Changes to an antibody Fv at an acidic loop of ComFB

A surface crowded with carboxylates poses a chemical problem for a binder: these groups are strongly hydrated, and covering them is costly unless the lost water is replaced by other partners. The site examined here, on the late competence development protein ComFB from Thiorhodococcus, comprised an acidic loop and the helices on either side. All structures and binding effects below are computational predictions rather than laboratory measurements.

Target sequence (possibly a single domain of the protein): MPSNIGNYYERLVMECIREAIETDKAPDEAAYIEDLACVALNNLPPRYIRHSIDLASHLSDEEQDRMQRQVNEAVEKARMTIQRRSEDRDQNLD

Starting antibody Fv: VH: QVQLVQSGAEVKKPGASVKVSCKASGYTFTEYLMTWVRQAPGQGLEWMGWIDPEDGETNYAQRLQGRVTMTTDTSTSTAYMELRSLRSDDTAVYYCARDRPPHAKNSNPRLGPWGQGTLVTVSS VL: DIQMTQSPSSLSASVGDRVTITCRASQSIDSRLNWYQQKPGKAPKLLISAAGLLRSGVPSRFSGSGSGTDFTLTISSLQPDDFATYYCQQGVNYPLTFGQGTKLEIK

Modelled complex:
């Protein structure tokens, strides 16, 4: 993968995860953060661009708001998915 | 918006005690551990212990066991650290810092925000 | 107790330089490492948690990496505001232990 392209949603997802951790809605642990990011990104449409600065300068306020809502929903679903997996493992330890 | 405000500087003689206060605002005081850290002049950071404001449980650094007492007053959202039998090597800036929630599963301890620090000078 | 060793203990650098500070744990701590910045006369400020998570309000020129026993804090383009002492801290268990600090002086 060329180093000059990336998925714009990666930045938005990490900003959302950071806020969740700073408000103690999620554990501040690297393995958890990585799992959360992967699950969230896999529930978002791909938005590959050549470095993120170009995209931000061309988004309308409405598009930015929509993308932010998509990210918030994907991260929340990811939190629930990871919590469900943890609860299923605990129940299966019997 | 989260603030920890500590009591003012103190000058003590060897053998005395000091009690430093730390008033919290901007968050639910009982949901987080409160940690105390000290820093001798020109030196690094030394963890002293924590207190759980919900039930008063404490955990003290082993080298301070028997000399330190941490308490809270939940009605004023204030933590206290008392250090007894002061020695000259207890001269330091004493910080309170908000630690992790005590009940958070897999939560890594990390500290923030911090109080502004309280200089305690122990000299004859 | 987990011992934390920082290197170097001090360094001087110019505005615009890339700066790297290292921290070594006496045993594996996975990625449970925090970085703090302390300016003279001020309380420490949490910069990075979980080895690599940049906290809110921290400039993007700061980054952290590593896992296991070896960790780095990097400032990609040093600014005058970065004059401070930096501490690592293991986030595994109590007693919390810190590196001895790295004093960064701007030329």
């Amino acid at each position: 993968m060329p180093s000059n392209i990336g998925n714009y949603y990666e930045r938005l997802v990490m900003e959302c995860i950071r806020e969740a951790i700073e408000t103690d809605k999620a554990p501040d642990e690297a393995a958890y953060i990585e799992d959360l990011a992967c699950v969230a990104l896999n529930n978002l449409p791909p938005r590959y661009i050549r470095h993120s600065i170009d995209l931000a300068s061309h988004l309308s306020d409405e598009e930015q708001d929509r993308m932010q809502r998509q990210v918030n929903e994907a991260v929340e679903k990811a939190r629930m998915t990871i919590q469900r997996r943890s609860e299923d493992r605990d129940q299966n330890l019997d | 918006q989260v603030q920890l405000v500590q009591s003012g500087a103190e000058v003590k003689k060897p053998g005395a005690s000091v009690k430093v206060s730390c008033k919290a605002s901007g968050y639910t005081f009982t949901e987080y551990l409160m940690t105390w850290v000290r820093q001798a002049p020109g030196q690094g950071l030394e963890w002293m212990g924590w207190i759980d404001p919900e039930d008063g449980e404490t955990n003290y650094a082993q080298r301070l066991q028997g000399r330190v007492t941490m308490t809270t007053d939940t009605s004023t959202s204030t933590a206290y650290m008392e250090l007894r039998s002061l020695r000259s090597d207890d001269t330091a800036v004493y910080y309170c810092a908000r630690d992790r929630p005590p009940h958070a599963k897999n939560s890594n301890p990390r500290l923030g925000p911090w109080g502004q620090g309280t200089l305690v000078t122990v000299s004859s | 107790d987990i011992q934390m060793t920082q290197s170097p203990s001090s360094l001087s650098a110019s505005v615009g330089d890339r700066v790297t500070i290292t921290c070594r744990a006496s045993q594996s701590i996975d990625s449970r490492l925090n970085w703090y910045q302390q300016k003279p006369g001020k309380a420490p400020k949490l910069l990075i948690s979980a080895a690599g998570l940049l906290r809110s309000g921290v400039p993007s020129r700061f980054s952290g990496s590593g896992s296991g026993t070896d960790f780095t804090l990097t400032i990609s383009s040093l600014q005058p505001d970065d004059f401070a002492t930096y501490y690592c801290q293991q986030g595994v268990n109590y007693p919390l232990t810190f590196g001895q600090g790295t004093k960064l002086e701007i030329k």

Heavy- and light-chain residues carry the prefixes H: and L: and are numbered sequentially along each chain; unprefixed residues belong to the target. The loop ran from Asp24 to Glu29, with Arg18, Ile21 and Glu22 in the preceding helix and Ala30, Ile33 and Glu34 in the following one. Each step was made on, and compared with, the best design so far, termed the template.

Step 1. L:Leu53→Pro replaced a CDR-L2 leucine that packed against Ile21 and Ile33. The predicted interface was far poorer than the template's, and the variant could not be placed reliably on the target. Proline probably fell short of these isoleucines and may also have distorted the CDR backbone.

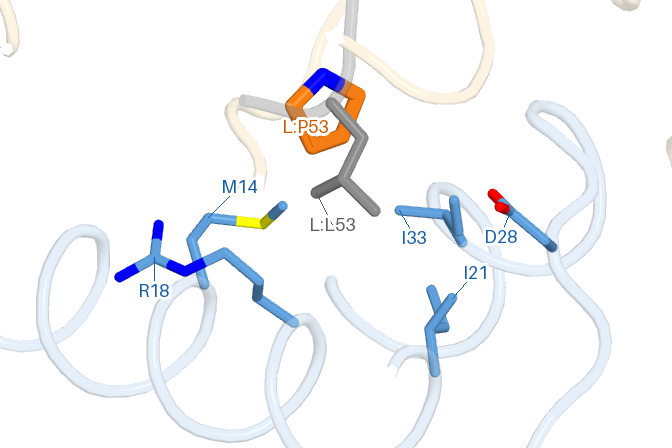
L:Leu53→Pro, overlaid on the template's pose near Met14, Arg18, Ile21, Asp28 and Ile33, with the old side chain gray, the new one orange and target residues blue. Only one of the repeated predictions is pictured each time, with dashes for its possible hydrogen bonds; some don't hold up in repeat predictions, and the text doesn't count them.

Step 2. H:His103→Lys altered a CDR-H3 residue with no persistent target contact. With this change, the Fv was predicted to bind neither more tightly nor more weakly, and the template was retained. The lysine also found no partner, suggesting that positive charge alone offered little here.

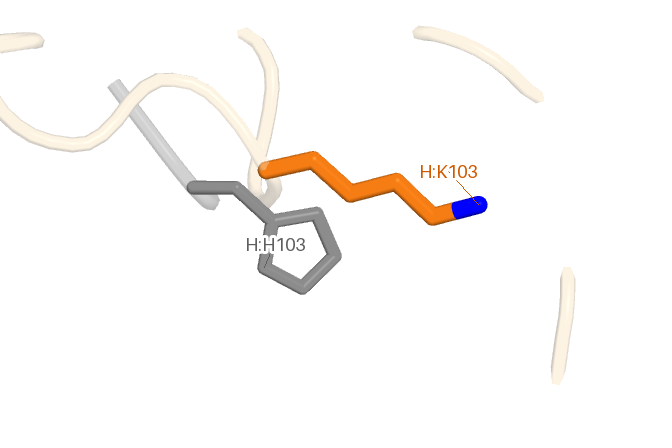
H:His103→Lys, with no target residue close enough to be drawn.

Step 3. L:Arg55→His replaced a CDR-L2 arginine that lay against Glu22 and formed salt bridges with Glu22 and Asp28. Once the change was made, the modelled interaction was severely undermined, and no dependable binding mode emerged. Histidine, shorter and mostly uncharged, presumably could not span the carboxylates of helix and loop.

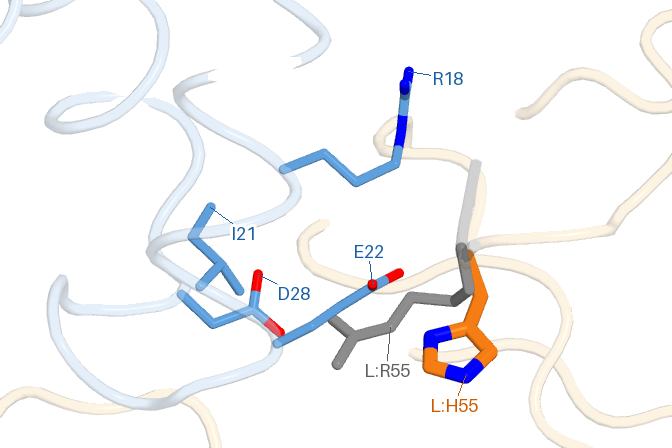
L:Arg55→His beside Arg18, Ile21, Glu22 and Asp28.

Step 4. H:Asn106→Ser, H:Arg110→Asn and L:Ser49→Ala were introduced together. H:Asn106 only grazed Pro27 and Glu29. H:Arg110 formed salt bridges with Asp24 and Asp28, packed against Asp28 and hydrogen-bonded to the Ile21 backbone, while the framework residue L:Ser49 hydrogen-bonded to Asp28. Predicted affinity decreased sharply, and the complex had no well-defined geometry. Stripping Asp28 of both a counter-charge and a hydroxyl partner was a plausible cause, although the changes could not be separated.

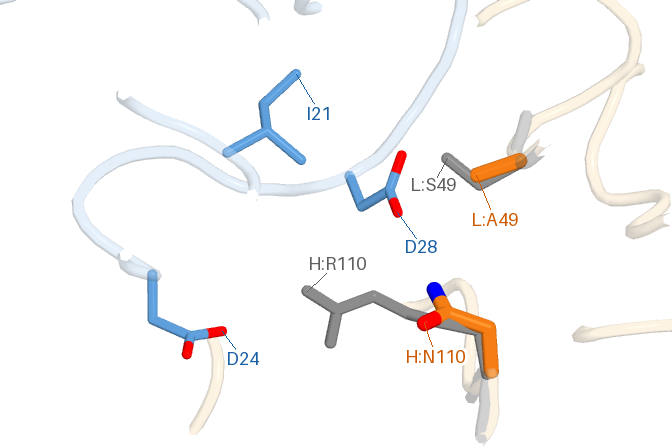
H:Arg110→Asn and L:Ser49→Ala, overlaid on the template's pose near Ile21, Asp24 and Asp28.

Step 5. H:Asn108→Lys, L:Arg32→Asn, L:Ala50→Arg and L:Ser56→Trp were combined. H:Asn108 hydrogen-bonded to the Asp28 backbone, L:Arg32 formed a salt bridge with Glu29, L:Ala50 rested against Glu29 and Ala30, and L:Ser56 hydrogen-bonded to Glu22 through side chain and backbone. The computed interface was much worse than the template's, and its arrangement was uncertain. Loss of polar partners and crowding by larger side chains may both have contributed.

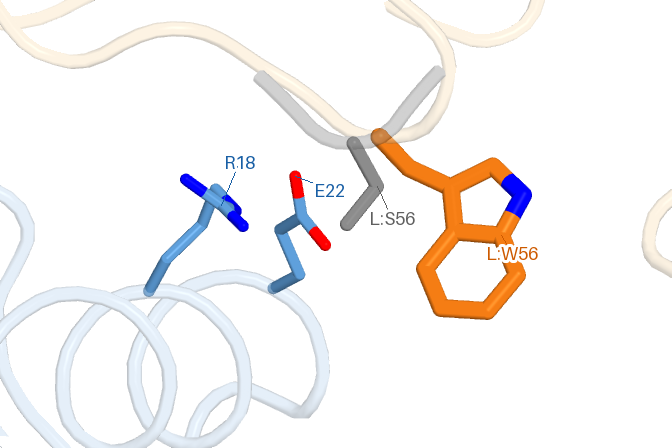
L:Ser56→Trp, overlaid on the template's pose near Arg18 and Glu22.

Step 6. L:Arg55→Met exchanged the arginine bridging Glu22 and Asp28 for a long, flexible, neutral residue. The Fv became a weaker binder in the prediction, with no reliable placement. The penalty was smaller than with histidine, perhaps because methionine better mimicked the aliphatic stem of arginine, though it could not form salt bridges.

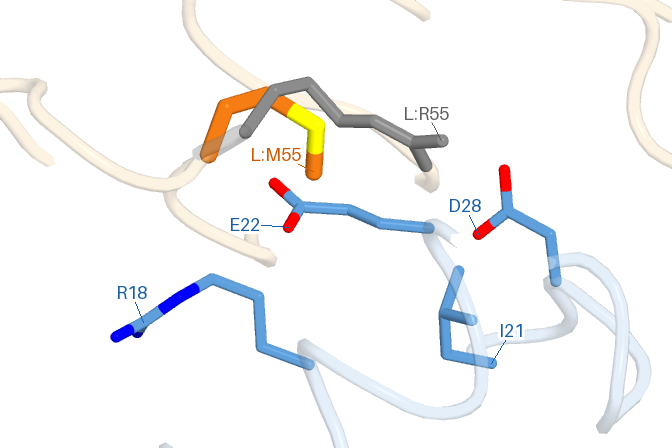
L:Arg55→Met beside Arg18, Ile21, Glu22 and Asp28.

Step 7. L:Arg55→Phe put an aromatic ring at the same position between Glu22 and Asp28. The predicted interaction was greatly weakened, and the orientation on the target was again unresolved. A rigid nonpolar ring would be expected to displace water from these carboxylates without compensating their charge.

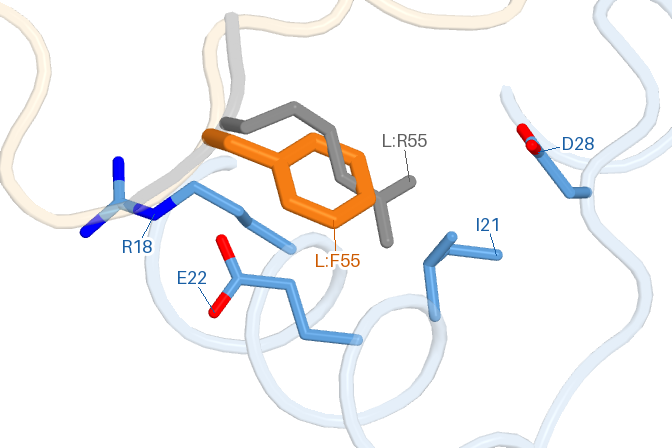
L:Arg55→Phe beside Arg18, Ile21, Glu22 and Asp28.

Step 8. H:Leu33→Tyr, H:Ala104→Tyr and L:Gly52→Phe placed aromatic residues in CDR-H1, CDR-H3 and CDR-L2, at positions with no stable target contact. Predicted affinity increased, and this variant became the template. H:Tyr104 lay over Asp24, Ala26 and Pro27 and hydrogen-bonded to the backbone of Asp24 and Ala26. L:Phe52 packed against Ala30, Ile33 and Glu34, whereas H:Tyr33 made no lasting contact. The gain probably came from covering additional surface while sparing the existing salt bridges, but each residue's share was unknown.

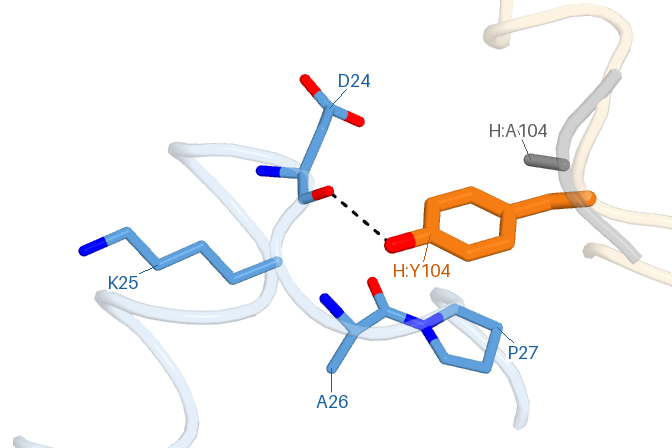
H:Ala104→Tyr beside Asp24, Lys25, Ala26 and Pro27.

Step 9. L:Arg32→Tyr replaced the CDR-L1 arginine that packed against Glu29 and formed a salt bridge with it. The modelled interface was far inferior to the template's, and no trustworthy complex was obtained. Glu29 apparently needed a cationic partner, for which a phenolic hydroxyl was a poor substitute.

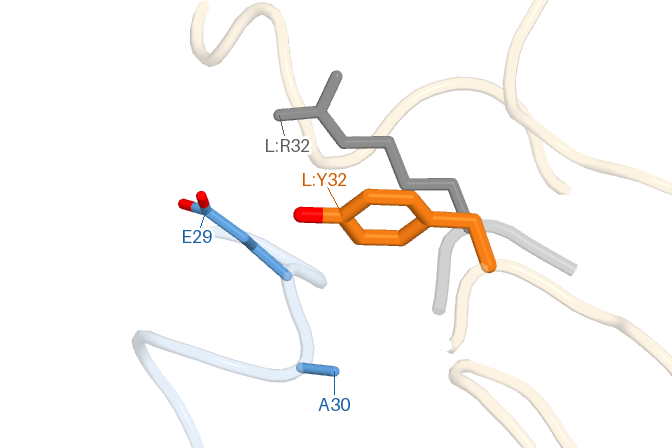
L:Arg32→Tyr beside Glu29 and Ala30.

Step 10. L:Val92→Tyr enlarged a CDR-L3 residue that did not consistently reach the target. The Fv was predicted to become a tighter binder, and the change was carried forward. The tyrosine likewise made no persistent target contact, so the contacts did not explain the gain.

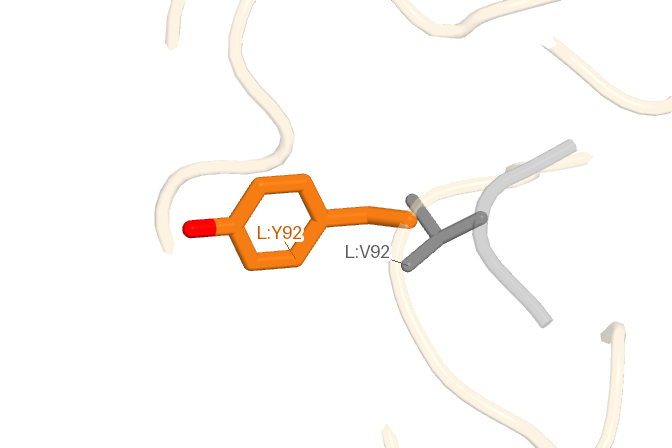
L:Val92→Tyr, with no target residue within drawing range.

Step 11. H:Tyr104→Asn, H:Asn108→His, L:Ser31→Arg and L:Ala50→Thr were made together. H:Tyr104 covered Asp24, Ala26 and Pro27 and hydrogen-bonded to the Ala26 backbone; the H:Asn108 backbone hydrogen-bonded to Asp28 and Glu29. L:Ser31 skimmed Ala30, and L:Ala50 packed against it. The computed interaction was strongly undermined. L:Arg31 gained a salt bridge with Glu34, and H:His108 and L:Thr50 hydrogen-bonded to Asp28. However, H:Asn104 only brushed Pro27, the hydrogen bond to Glu29 disappeared, and L:Phe52 lost contact with Glu34. The new polar contacts apparently did not offset these losses.

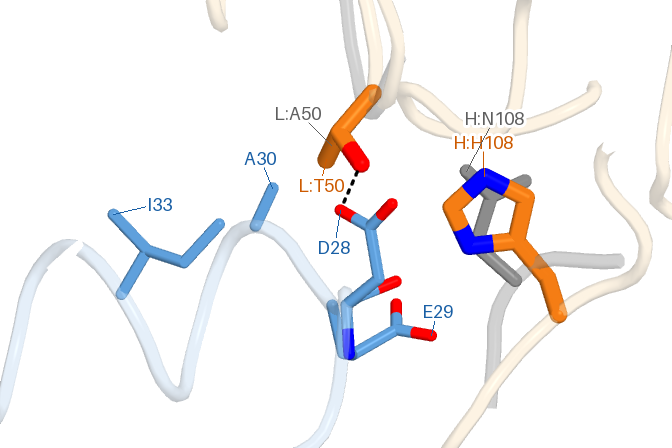
L:Ala50→Thr and H:Asn108→His beside Asp28, Glu29, Ala30 and Ile33.

Step 12. H:Asp99→Ser removed a negative charge from a CDR-H3 position with no sustained target contact. Affinity was predicted to fall steeply. The serine also stayed clear of the target, but H:Asn108 lost its backbone-to-backbone hydrogen bond with Asp28, while H:Arg110 gained a hydrogen bond to the Ile21 backbone. These indirect shifts suggested that the aspartate helped maintain the shape of CDR-H3.

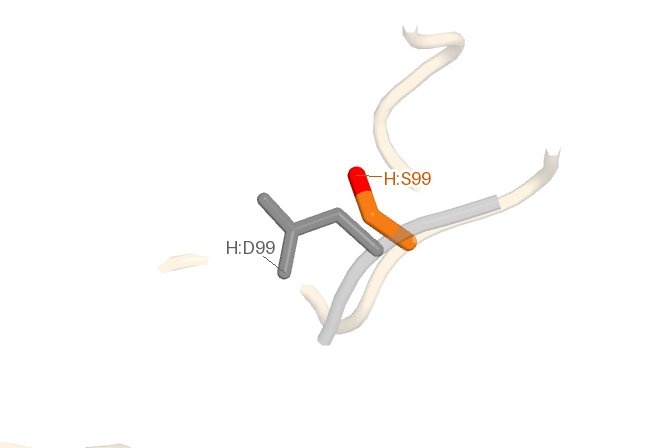
H:Asp99→Ser, with no target residue near enough to be shown.

Step 13. H:Tyr32→Ile in CDR-H1 was combined with H:Pro102→Lys, H:His103→Lys and H:Lys105→Pro in CDR-H3. H:Tyr32 packed against and hydrogen-bonded to Asp24, H:His103 was marginally in contact with Asp24, and the other two had no regular partner. The predicted interface was better than the template's, and the variant took its place. Of the new residues, only H:Ile32 reached the target, just grazing Asp24. Instead, H:Arg98 formed a salt bridge with Asp24, and H:Ser107 packed against Pro27. H:Tyr104 shifted from Asp24 to Lys25, and its hydrogen bond moved from the backbone of Ala26 to that of Lys25. Relocating the proline and shrinking H:Tyr32 may have let CDR-H3 settle differently, though no single change could be credited.

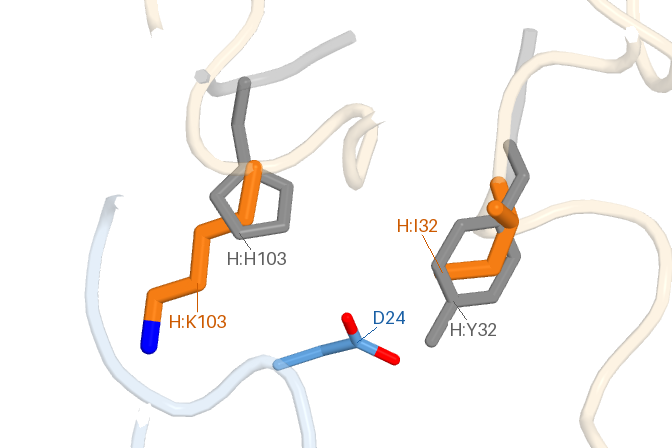
H:Tyr32→Ile and H:His103→Lys beside Asp24.

Step 14. H:Asn106→Val, L:Phe52→Tyr and L:Leu53→Trp were introduced together. H:Asn106 lightly touched Glu29, L:Phe52 packed against Ala30, Ile33 and Glu34, and L:Leu53 against Arg18, Ile21 and Ile33. The Fv became a much weaker binder in the model, without a credible bound arrangement. Tryptophan may have overfilled the space between the helices, but the other changes could also have been responsible.

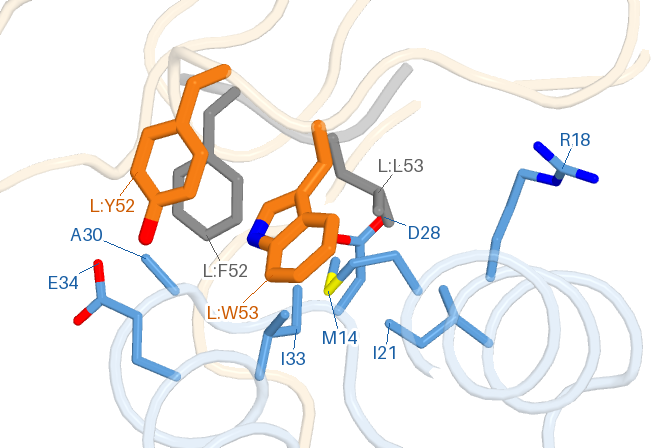
L:Leu53→Trp and L:Phe52→Tyr, overlaid on the template's pose near Met14, Arg18, Ile21, Asp28, Ala30, Ile33 and Glu34.

Step 15. L:Ser49→His enlarged the framework residue that hydrogen-bonded to Asp28. Once this change was made, the predicted interaction was weakened. Histidine kept the hydrogen bond and, along with H:Asn108, now packed against Asp28. However, L:Arg55 lost its salt bridge to Asp28, L:Leu53 its contact with Ile21, and H:Asn108 its hydrogen bond to Glu29. The ring probably crowded a network that accommodated only a small donor.

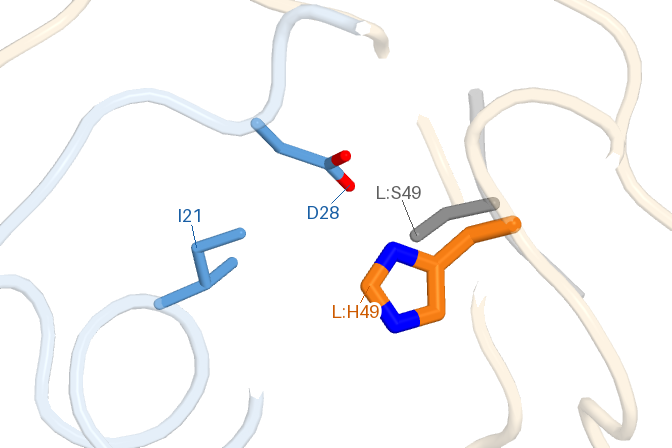
L:Ser49→His beside Ile21 and Asp28.

Step 16. H:Ile32→Lys, H:Asn106→Tyr and L:Arg55→Tyr were combined. The first two positions were only in slight contact with Asp24 and Glu29, respectively, while L:Arg55 bridged Glu22 and Asp28. Expected affinity decreased. H:Lys32 formed a salt bridge with Asp24, but H:Arg98 lost its own, and H:Glu31 came unfavorably close to that carboxylate. H:Tyr106 remained peripheral, and L:Tyr55 merely packed against Glu22. H:Lys103 and H:Asn108 gained hydrogen bonds, while packing on Pro27 and Ile21 diminished. Loss of the L:Arg55 salt bridges was a likely contributor, consistent with steps 3, 6 and 7.

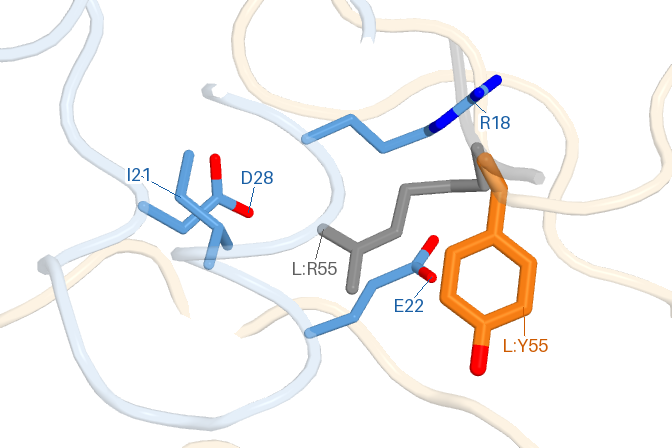
L:Arg55→Tyr beside Arg18, Ile21, Glu22 and Asp28.

Step 17. H:Tyr104→Lys replaced the tyrosine that covered Lys25, Ala26 and Pro27 and hydrogen-bonded to the Lys25 backbone. The computed interface was poorer than the template's. Lysine kept only the contact with Pro27 and formed no salt bridge. This part of the loop appeared to favor a broad ring over additional charge.

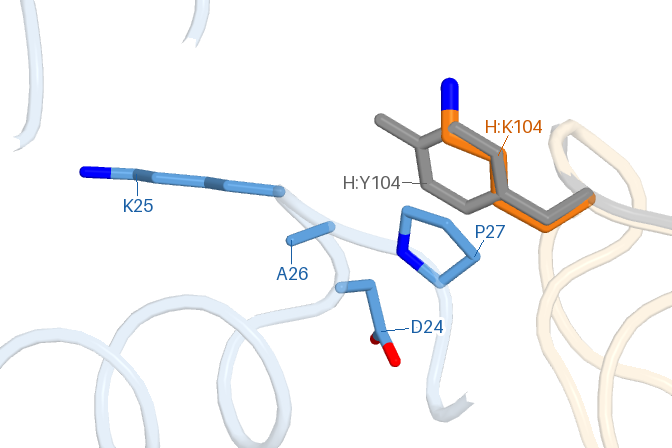
H:Tyr104→Lys beside Asp24, Lys25, Ala26 and Pro27.

Step 18. H:Ile32→Tyr, H:Lys102→Arg, H:Tyr104→Phe and L:Arg32→Tyr were made together. H:Ile32 grazed Asp24, H:Lys102 had no lasting partner, H:Tyr104 lay along Lys25 to Pro27, and L:Arg32 paired with Glu29. The Fv was predicted to become a weaker binder. H:Tyr32 regained its contacts with Asp24, but the H:Arg98 salt bridge disappeared, and H:Arg102 remained unengaged. H:Phe104 covered Asp24 to Pro27 without a hydrogen bond. L:Tyr32 scarcely reached Glu29, which also lost its hydrogen bond with H:Asn108. Scattered new contacts from CDR-H3 apparently did not compensate for the lost salt bridges and hydrogen bonds.

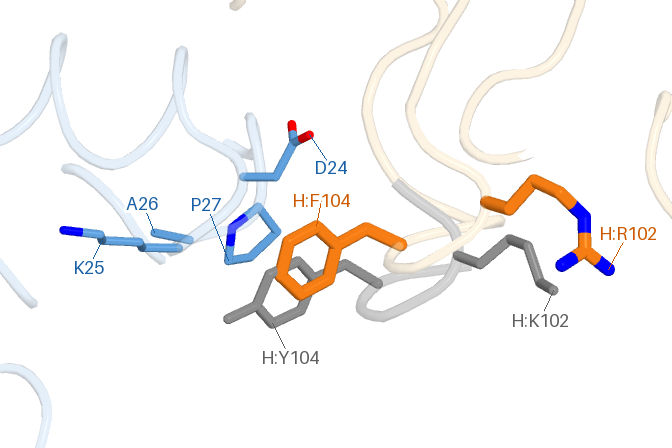
H:Tyr104→Phe and H:Lys102→Arg beside Asp24, Lys25, Ala26 and Pro27.

The best design overall was the template from step 13, which carried the changes of steps 8, 10 and 13. Its interface was modelled with confidence, and its predicted binding was far better than that of the starting Fv.

Final sequence: VH: QVQLVQSGAEVKKPGASVKVSCKASGYTFTEIYMTWVRQAPGQGLEWMGWIDPEDGETNYAQRLQGRVTMTTDTSTSTAYMELRSLRSDDTAVYYCARDRPKKYPNSNPRLGPWGQGTLVTVSS VL: DIQMTQSPSSLSASVGDRVTITCRASQSIDSRLNWYQQKPGKAPKLLISAAFLLRSGVPSRFSGSGSGTDFTLTISSLQPDDFATYYCQQGYNYPLTFGQGTKLEIK

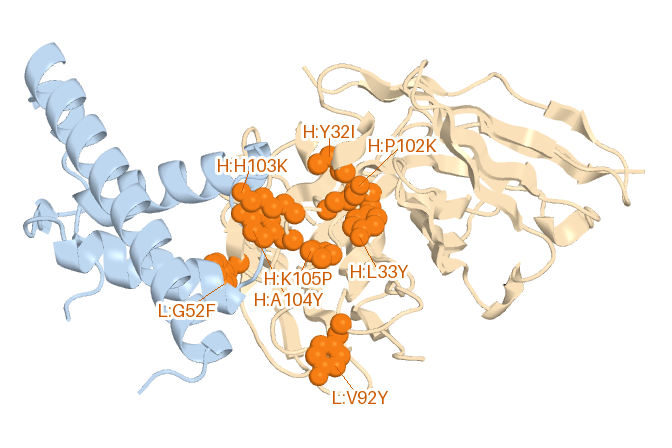
The whole final complex, with the target pale blue, the binder pale orange and side chains that differ from the start as orange spheres.

Overall, the predictions favored arginines aimed at specific carboxylates: L:Arg55 at Glu22 and Asp28, L:Arg32 at Glu29, H:Arg110 at Asp28 and H:Arg98 at Asp24. The first two had the clearest support, as their individual replacement was always unfavorable. Compact polar residues completed the network, with L:Ser49 at Asp28, L:Ser56 at Glu22 and the H:Asn108 backbone at Asp28 and Glu29. The less polar surfaces favored tyrosine at H:104 over Lys25 to Pro27, leucine at L:53 against Ile21 and Ile33, and, on evidence from combined changes only, phenylalanine at L:52 beside a small L:Ala50. The predictions argued against neutralizing the arginines, crowding Asp28, placing proline at L:53, or removing H:Asp99, which appeared to support CDR-H3 without touching the target. Positive charge that lacked a carboxylate partner showed no predicted benefit on its own.